# Designing an antibody against the copper chaperone PCu(A)C

Our target is the copper chaperone PCu(A)C from a Gammaproteobacteria bacterium.

Here is its sequence: MKLLKYTVITLVFISDISLANLSLENSWVRAAPMNSTKMSAYGLLKNNTMSSFNLIRIEASGFKNTQIHQSQINKEIMSMKELKNFTIEANSEIELTPGGKHIMLQSPMKIFKIDDSVELLLFFESSYEEKVIRVNAPIKREAP

And here is our starting antibody Fv, numbered sequentially along each chain: VH: EVQLQESGTELVKPGASVKISCKASGYTSTIYDMHWVKQRPEQGLEWIGYIFPYSGSTKYNEKFKVKATLTADQSSSTAYMQLNSLTSEDSAVYFCKRRAWPRSENLYWGQGTTLTVSS VL: DIELTQSPSSLSASLGGKVTITCKASQDENNLIGWYQHKPGKGPRLLIHYANTLAPGIPSRFRGSGSGRDYSFSISNLEGGDIATYYCLQRGTEWTFGGGTKLEIK

Predicted starting complex, target first:
């Protein structure tokens, strides 16, 4: 009766080594003046799975809208372009940075202070499954 | 399994407002979007918008952002769409659709609500 | 804004035949294109998801292909039950439907 549990322990070790996941590591939101209409979230988006995923939607607590943006320089003028969709390839990572791709958080519904957090829900889809990840991104002046 | 039950067929006069409901039954979660789609025979299918019941956030097709208001009541697992200032162009079938992974995609449509606006 | 240009707007074909419908996107869709069948009085029915993957329970005579901005959908061995309007749909944060293709079988 209790000897069957030793076999389960062995199987648990095999299950525990499965590190296939999606994550947004070292996430943070840049602090902004109190009257700002926009804030930005950053971090390292990792896909440790064997499938490519499309990031199809983001929700951010305390904001009315979210978008994925890419900073661009055209004729020495900085601008931002919304990316409706983007793919994170199997076994890869994408850095979300102020000068690159980032999460634009629009129309804050409260004042965010240093060390407050923003809950981010990131919605991913592949041909095999969907995943939603939840991340709490602290408000910081600079990258943690 | 989740089933979506919409409110019944509506016959209304121009200028009125109507509120269409979409009640989810079975296993339900607030971390999914509820989408609304307008169907007219000659104009095809049009996406109206979605509501995310977890946060109450909404997103609208620009064409509909004045016409439609999306709300949700998490306690009753019901999403609502209010259509204002009705005209004959609003006569259509309206579907609610829960976002779902392909295995369940075809199970997560409401049956449709027929709205007829006539004087 | 994402636009989907679906062609043709209508088709007529014979039982047992094959039809092909195309959907061209205004930007790269990362294969977030689905193909739906719509019959009057029913909700749309997903046939193909992620550009080329059959939805559960859908026969293999339905086929999707393409990538980037150019997608196609075909039906082989046409049956009377295939009389419907077919739509491509982009399902990112916002949804965009193609204009639809009305299939008639003579």
């Amino acid at each position: 009766m209790k000897l069957l549990k030793y076999t389960v322990i062995t199987l648990v070790f095999i299950s525990d080594i499965s590190l296939a996941n999606l994550s947004l590591e070292n996430s943070w939101v840049r602090a902004a003046p109190m009257n700002s209409t926009k804030m930005s979230a950053y971090g390292l988006l990792k896909n440790n799975t064997m499938s490519s995923f499309n990031l199809i939607r983001i929700e951010a607590s305390g904001f009315k809208n979210t978008q994925i943006h890419q900073s661009q320089i055209n004729k020495e003028i900085m601008s931002m372009k919304e990316l409706k969709n983007f793919t994170i390839e199997a076994n890869s990572e994408i850095e979300l940075t102020p000068g690159g791709k980032h999460i634009m958080l629009q129309s804050p519904m409260k004042i965010f202070k240093i060390d407050d957090s923003v809950e981010l829900l990131l919605f991913f889809e592949s041909s095999y499954e969907e995943k939603v990840i939840r991340v709490n991104a602290p408000i910081k002046r600079e990258a943690p | 399994e989740v089933q979506l039950q919409e409110s019944g067929t509506e016959l209304v006069k121009p200028g009125a407002s109507v509120k269409i409901s979409c009640k989810a039954s079975g296993y339900t979660s607030t971390i999914y979007d509820m989408h609304w789609v307008k169907q007219r025979p000659e104009q095809g299918l049009e996406w109206i918008g979605y509501i995310f019941p977890y946060s109450g956030s909404t997103k609208y097709n620009e064409k509909f952002k004045v016409k439609a208001t999306l709300t949700a009541d998490q306690s009753s697992s019901t999403a609502y769409m209010q259509l204002n200032s009705l005209t004959s162009e609003d006569s259509a079938v309206y579907f609610c659709k829960r976002r779902a992974w392909p295995r369940s995609e075809n199970l997560y449509w409401g049956q449709g609500t027929t709205l007829t606006v006539s004087s | 804004d994402i636009e989907l240009t679906q062609s043709p707007s209508s088709l007529s074909a014979s039982l047992g035949g094959k039809v092909t419908i195309t959907c061209k996107a205004s930007q790269d869709e990362n294969n977030l294109i689905g193909w739906y069948q719509h019959k009057p009085g029913k909700g749309p029915r997903l046939l193909i998801h992620y550009a080329n993957t059959l939805a559960p329970g859908i026969p293999s005579r339905f086929r999707g292909s393409g990538s980037g901005r150019d997608y196609s959908f075909s039906i082989s061995n046409l049956e009377g039950g295939d009389i419907a309007t077919y739509y491509c749909l982009q399902r990112g944060t916002e949804w965009t439907f193609g204009g639809g293709t009305k299939l008639e079988i003579k």

Every structure and binding effect we discuss is a computational prediction, not a measurement.

## Round 1: heavy D33V

We begin with heavy D33V, which is predicted to behave as a severely compromised binder. Heavy D33, in CDR-H1, rests against target R57 and forms a salt bridge with it. Valine cannot answer that positive charge, which may be why the variant finds no reliable pose. The starting design remains our reference, the best design so far.

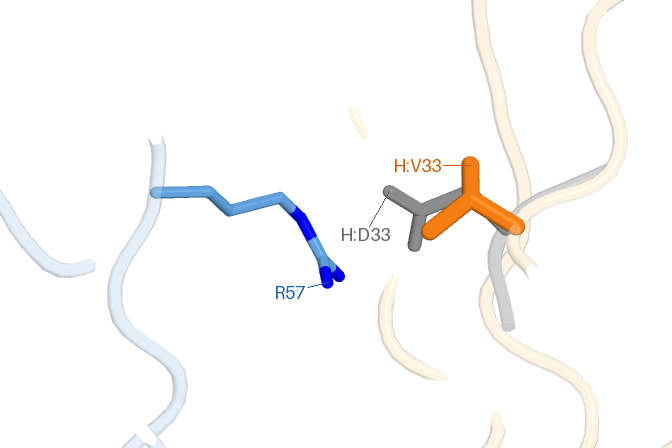
Heavy D33V is laid onto the reference pose beside target R57, with the old side chain gray, the new one orange and the target blue. The close-ups each come from a single predicted structure, whose polar contacts are dashed; the description keeps to bonds found in a majority of the models.

## Round 2: heavy I31L

For heavy I31L against the target, the prediction is essentially no effect. This CDR-H1 isoleucine grazes target F123 and R134, while leucine grazes target V132 and R134. A few light-chain hydrogen bonds change, but so marginal a position seems to accept either hydrophobic shape. We keep isoleucine.

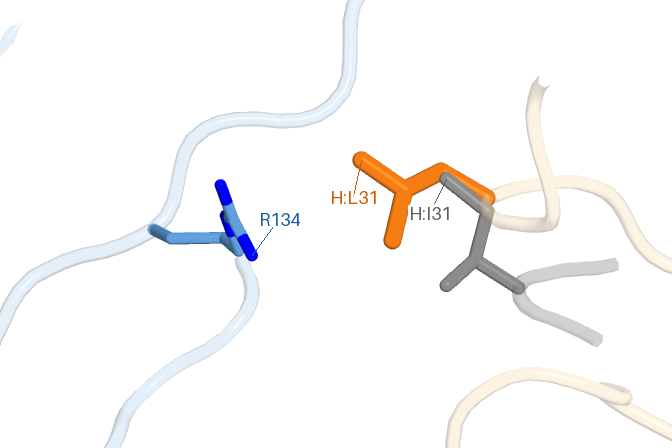
Heavy I31L appears with target R134.

## Round 3: heavy D33G and light T53I

Our calculations indicate that heavy D33G with light T53I strongly disfavors complex formation. Glycine removes the carboxylate that pairs with target R57, isoleucine replaces a CDR-L2 threonine that only brushes target S127, and no dependable pose emerges. Round 1 makes us suspect the lost salt bridge, but we cannot separate the two substitutions. We keep neither.

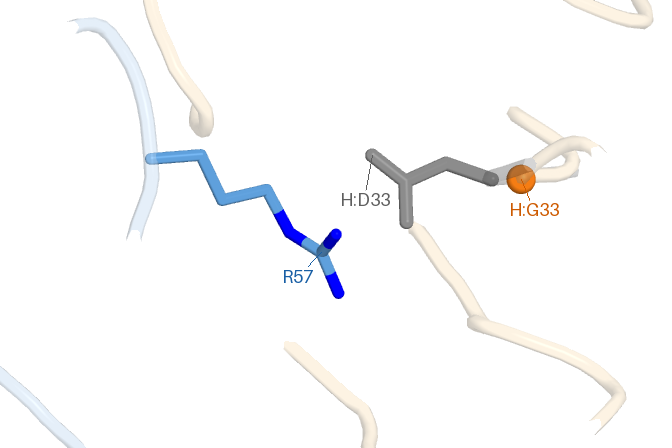
Heavy D33G is laid onto the reference pose beside target R57.

## Round 4: light L32R

Light L32R is expected to make a looser binder than the reference. The leucine, in CDR-L1, lies against target N54 and I56. Arginine merely skims those two, along with target K84 and N85. The pose shifts and heavy R99 and P102 gain contacts, apparently too little to repay swapping a compact hydrophobic side chain for a long, charged one. Leucine stays.

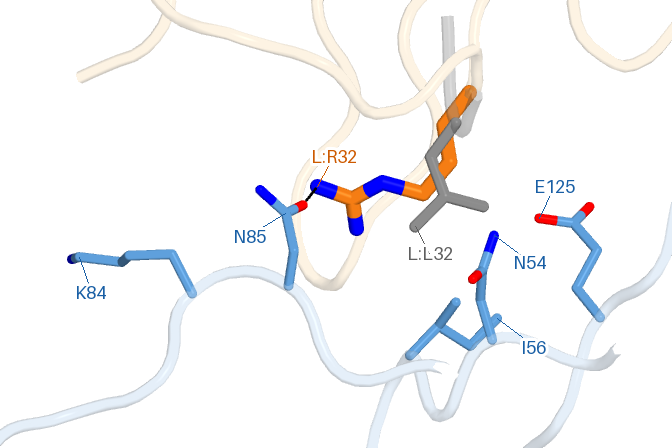
Light L32R appears with target N54, I56, K84, N85 and E125.

## Round 5: light L32P

Put in light L32P, and the antibody is predicted to bind less readily. Where leucine rested on target N54 and I56, we now have no trustworthy pose to inspect. Proline has less reach and restricts the backbone, so it may cost both packing and loop shape. The reference stands.

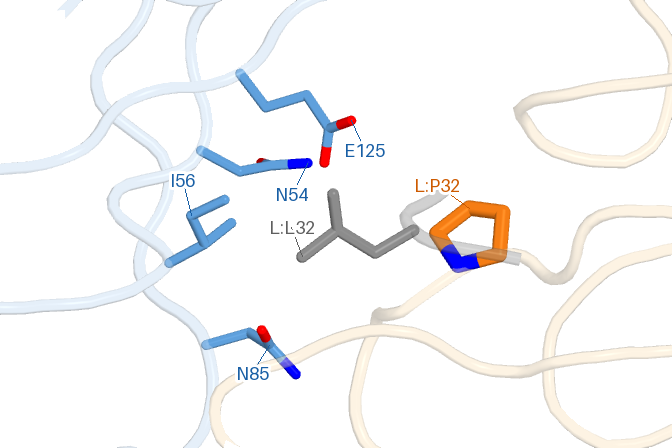
Light L32P appears with target N54, I56, N85 and E125.

## Round 6: heavy Y50V and heavy S57G

Under heavy Y50V and heavy S57G, computed affinity goes down. Both sit in CDR-H2, where heavy Y50 lies against target R57 and hydrogen-bonds to it, and heavy S57 hydrogen-bonds to target E59. The variant cannot be placed with confidence. Removing two hydroxyls that serve charged partners is a plausible cause, though we cannot apportion the blame. We discard both substitutions.

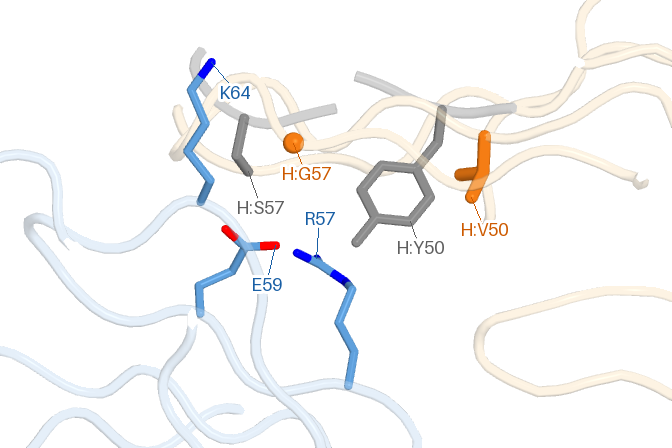
Heavy Y50V and S57G appear with target R57, E59 and K64.

## Round 7: heavy W101M

Variant heavy W101M is modelled as a compromised binder. In CDR-H3, tryptophan covers target E129 and E130 and hydrogen-bonds to the backbone of the former. Methionine retains only the contact with target E130, presumably because it offers neither a broad ring nor a side-chain hydrogen-bond donor. We keep tryptophan.

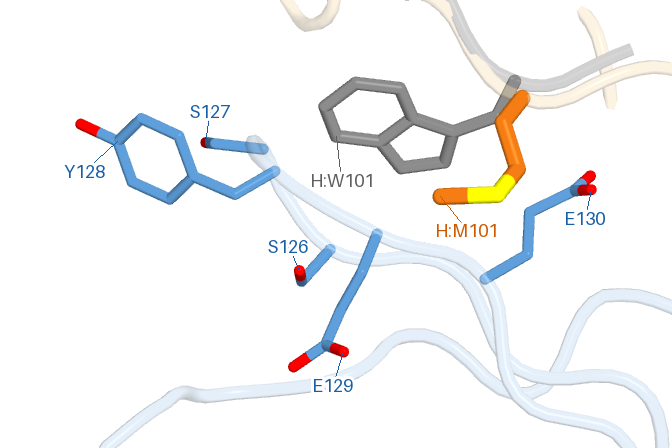
Heavy W101M appears with target S126 through E130.

## Round 8: heavy S55T and light N52S

For heavy S55T with light N52S, the prediction is strongly favorable. In CDR-H2, threonine preserves serine's hydrogen bond to target E59 and adds a methyl group. Light position 52, in CDR-L2, has no lasting target contact before or after. Elsewhere, light N30 moves a hydrogen bond from target T87 to N85, and light T53 gains one to the backbone of target S127.

The loops may be settling differently, but the substituted residues' own contacts do not explain so large a gain, and neither can claim it alone. Both go into the new reference.

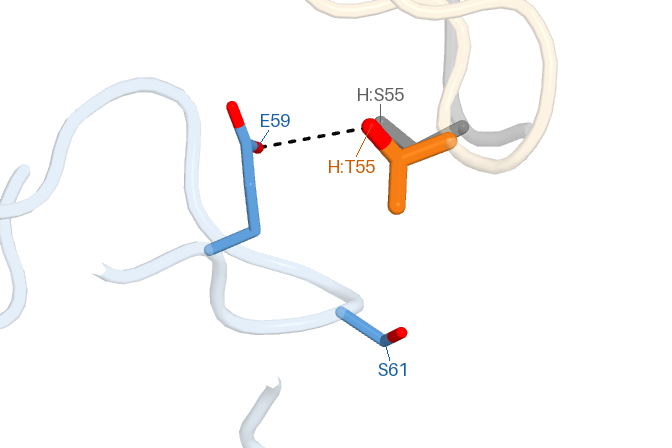
Heavy S55T appears with target E59 and S61.

## Round 9: light N30Q

Our calculations indicate that light N30Q favors complex formation. This CDR-L1 asparagine has a backbone hydrogen bond to target N54 and another hydrogen bond to target N85. Glutamine, one methylene longer, bonds to the backbone of target E82 and K84, leans on that lysine, and makes a backbone hydrogen bond to target N85. Its extra reach plausibly suits this stretch of main chain.

The pose also shifts. Heavy D33, R99 and W101 gain contacts with target R57, F123 and Y128, respectively, while heavy Y54 leaves target E119 and heavy R99 loses its salt bridge to target E125. This variant becomes our reference.

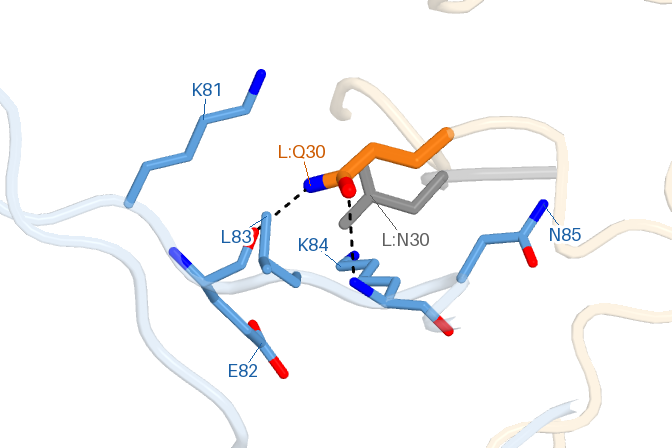
Light N30Q appears with target K81 through N85, with the old binder laid onto the new pose.

## Round 10: light P56S

Light P56S is expected to make a far looser binder than the reference. This CDR-L2 proline nestles against target S127 and Y128, whereas serine makes no persistent contact. Light R91 gains a salt bridge to target E125, but heavy R99 loses target F123 and E130, and light H49 loses its hydrogen bond to target S127. The rigid ring probably supplies both packing and support for the loop, and it stays.

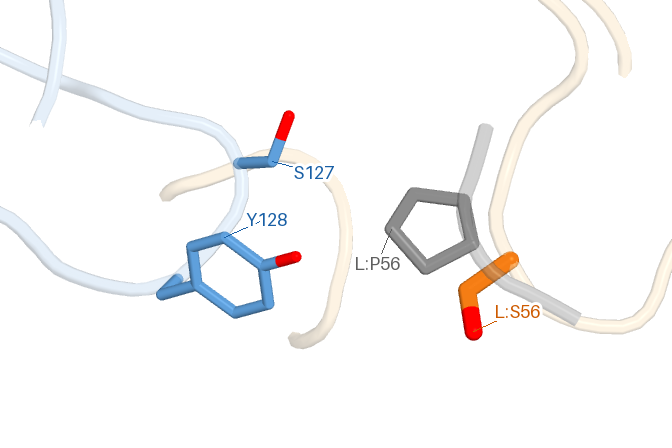
Light P56S appears with target S127 and Y128.

## Round 11: light E94G

Put in light E94G, and the antibody is predicted to bind less readily. In the current pose, neither residue at this CDR-L3 position steadily touches the target, so direct contacts give no explanation. Yet heavy R99 again loses target F123 and E130, and light Q30 loses its backbone hydrogen bond to target N85. Perhaps glycine's flexibility unsettles neighboring loops. We keep glutamate.

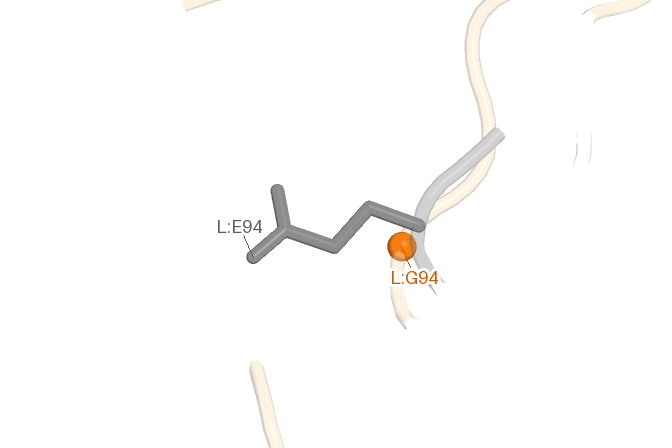
Light E94G appears with no target residue close enough to draw.

## Round 12: heavy I31L and light L32R

Under heavy I31L and light L32R, computed affinity drops sharply. Heavy position 31 rests on target V132 either way, while light position 32 trades packing against target K84 for a hydrogen bond to target N85. Polar contacts to target E119 and E125 return, but heavy D33, K59 and R99 lose contacts with target R57, N65 and F123, respectively. Earlier rounds cast suspicion on the arginine, though this pair cannot settle the matter. We keep neither.

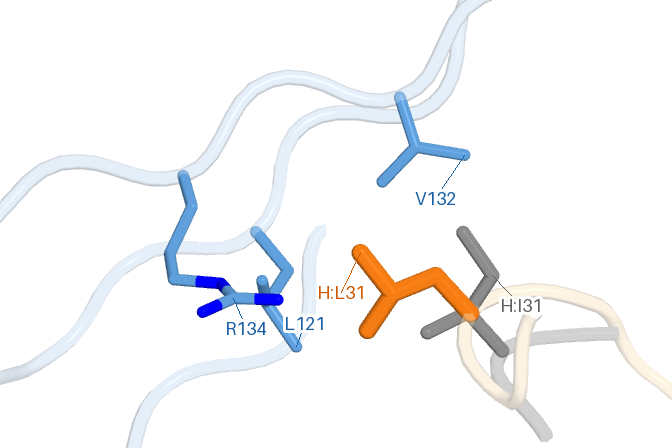
Heavy I31L appears with target L121, V132 and R134.

## Round 13: light L32R

Variant light L32R, alone on the current reference, is modelled as a severely compromised binder. Again, packing against target K84 gives way to a hydrogen bond with target N85. The pose shifts, and despite gains by heavy Y54 and light Y50, heavy K59, R99 and P102 lose contacts. So arginine suffices for a large loss, perhaps because its charge sits poorly beside target K84, whose hydrocarbon stem would suit leucine. The reference stands.

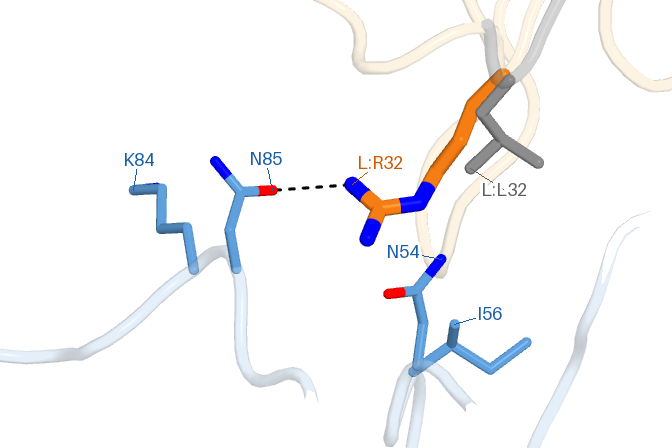
Light L32R appears with target N54, I56, K84 and N85, with the old binder laid onto the new pose.

## Round 14: heavy Y32K

For heavy Y32K, the prediction is strongly unfavorable. This CDR-H1 tyrosine hardly reaches target E130, and you might expect lysine to suit that acid, yet no convincing pose results. So faint a contact does not explain the loss; the ring may instead support the loop that presents heavy D33. Tyrosine stays.

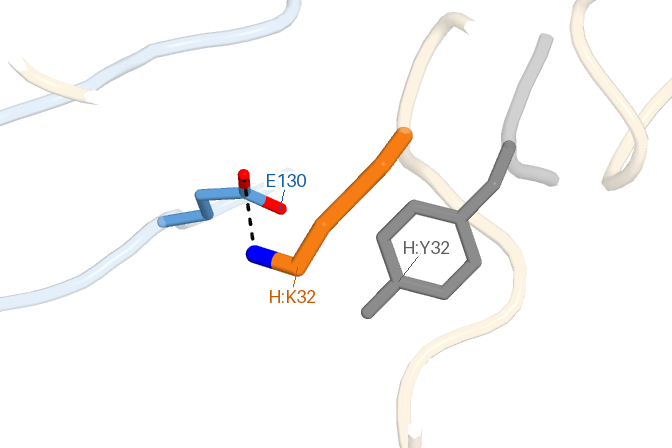
Heavy Y32K appears with target E130.

## Round 15: heavy I31L and light T53K

Our calculations indicate that heavy I31L with light T53K is roughly neutral toward complex formation. Heavy position 31 exchanges packing against target V132 for glancing contact with target F123 and R134, and light position 53 has no stable target contact either way. Hydrogen bonds from heavy S57, light H49 and light Y50 disappear, suggesting that not every such bond is essential. The reference is unchanged.

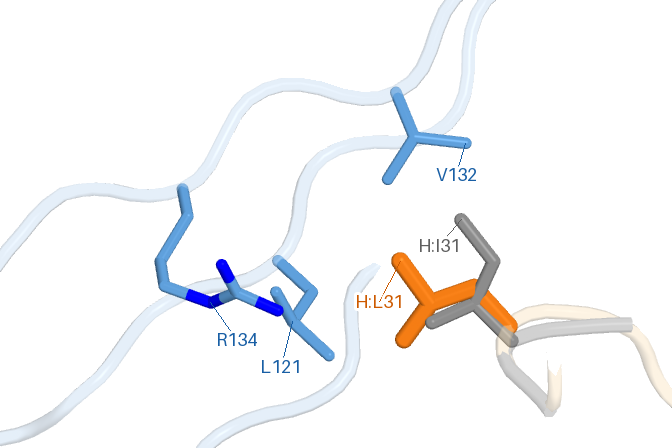
Heavy I31L appears with target L121, V132 and R134.

## What this target wants

The best design comes from round 9 and carries heavy S55T, light N52S and light N30Q. It is predicted to bind far better than the start, with a confidently modelled interface.

Here is its sequence: VH: EVQLQESGTELVKPGASVKISCKASGYTSTIYDMHWVKQRPEQGLEWIGYIFPYTGSTKYNEKFKVKATLTADQSSSTAYMQLNSLTSEDSAVYFCKRRAWPRSENLYWGQGTTLTVSS VL: DIELTQSPSSLSASLGGKVTITCKASQDEQNLIGWYQHKPGKGPRLLIHYASTLAPGIPSRFRGSGSGRDYSFSISNLEGGDIATYYCLQRGTEWTFGGGTKLEIK

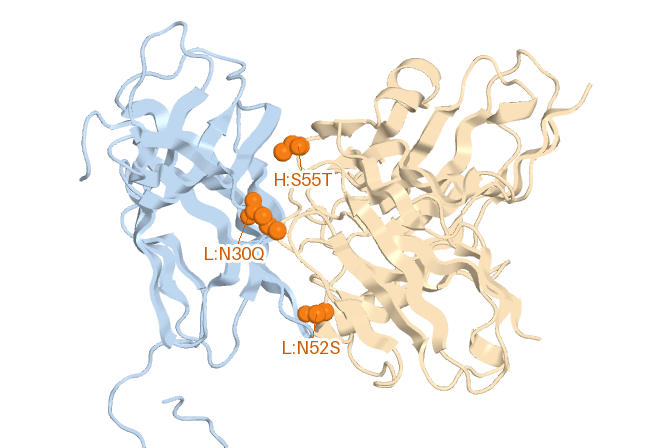
The whole final complex shows the target in pale blue and the binder in pale orange, with side chains that differ from the start as orange spheres.

On the heavy chain, the predictions favor an acid at position 33 for target R57, alongside hydroxyl-bearing CDR-H2 residues around target R57 and E59. They favor tryptophan at heavy 101 across target Y128 to E130. Heavy F52 and Y54 cover hydrophobic surface around target L121, and heavy R99 meets target F123 and E130, though no substitution tests these three directly.

On the light chain, they favor glutamine at position 30 to reach the target backbone, leucine at 32 against target K84, and proline at 56 against target S127 and Y128. Light S52 and heavy T55 are favored as a pair.

They argue against removing the acid at heavy 33, shrinking heavy W101, or putting arginine or proline at light 32. They also caution against treating a residue with little contact as free to change: heavy 31 tolerates leucine, but lysine at heavy 32 and glycine at light 94 both weaken predicted binding.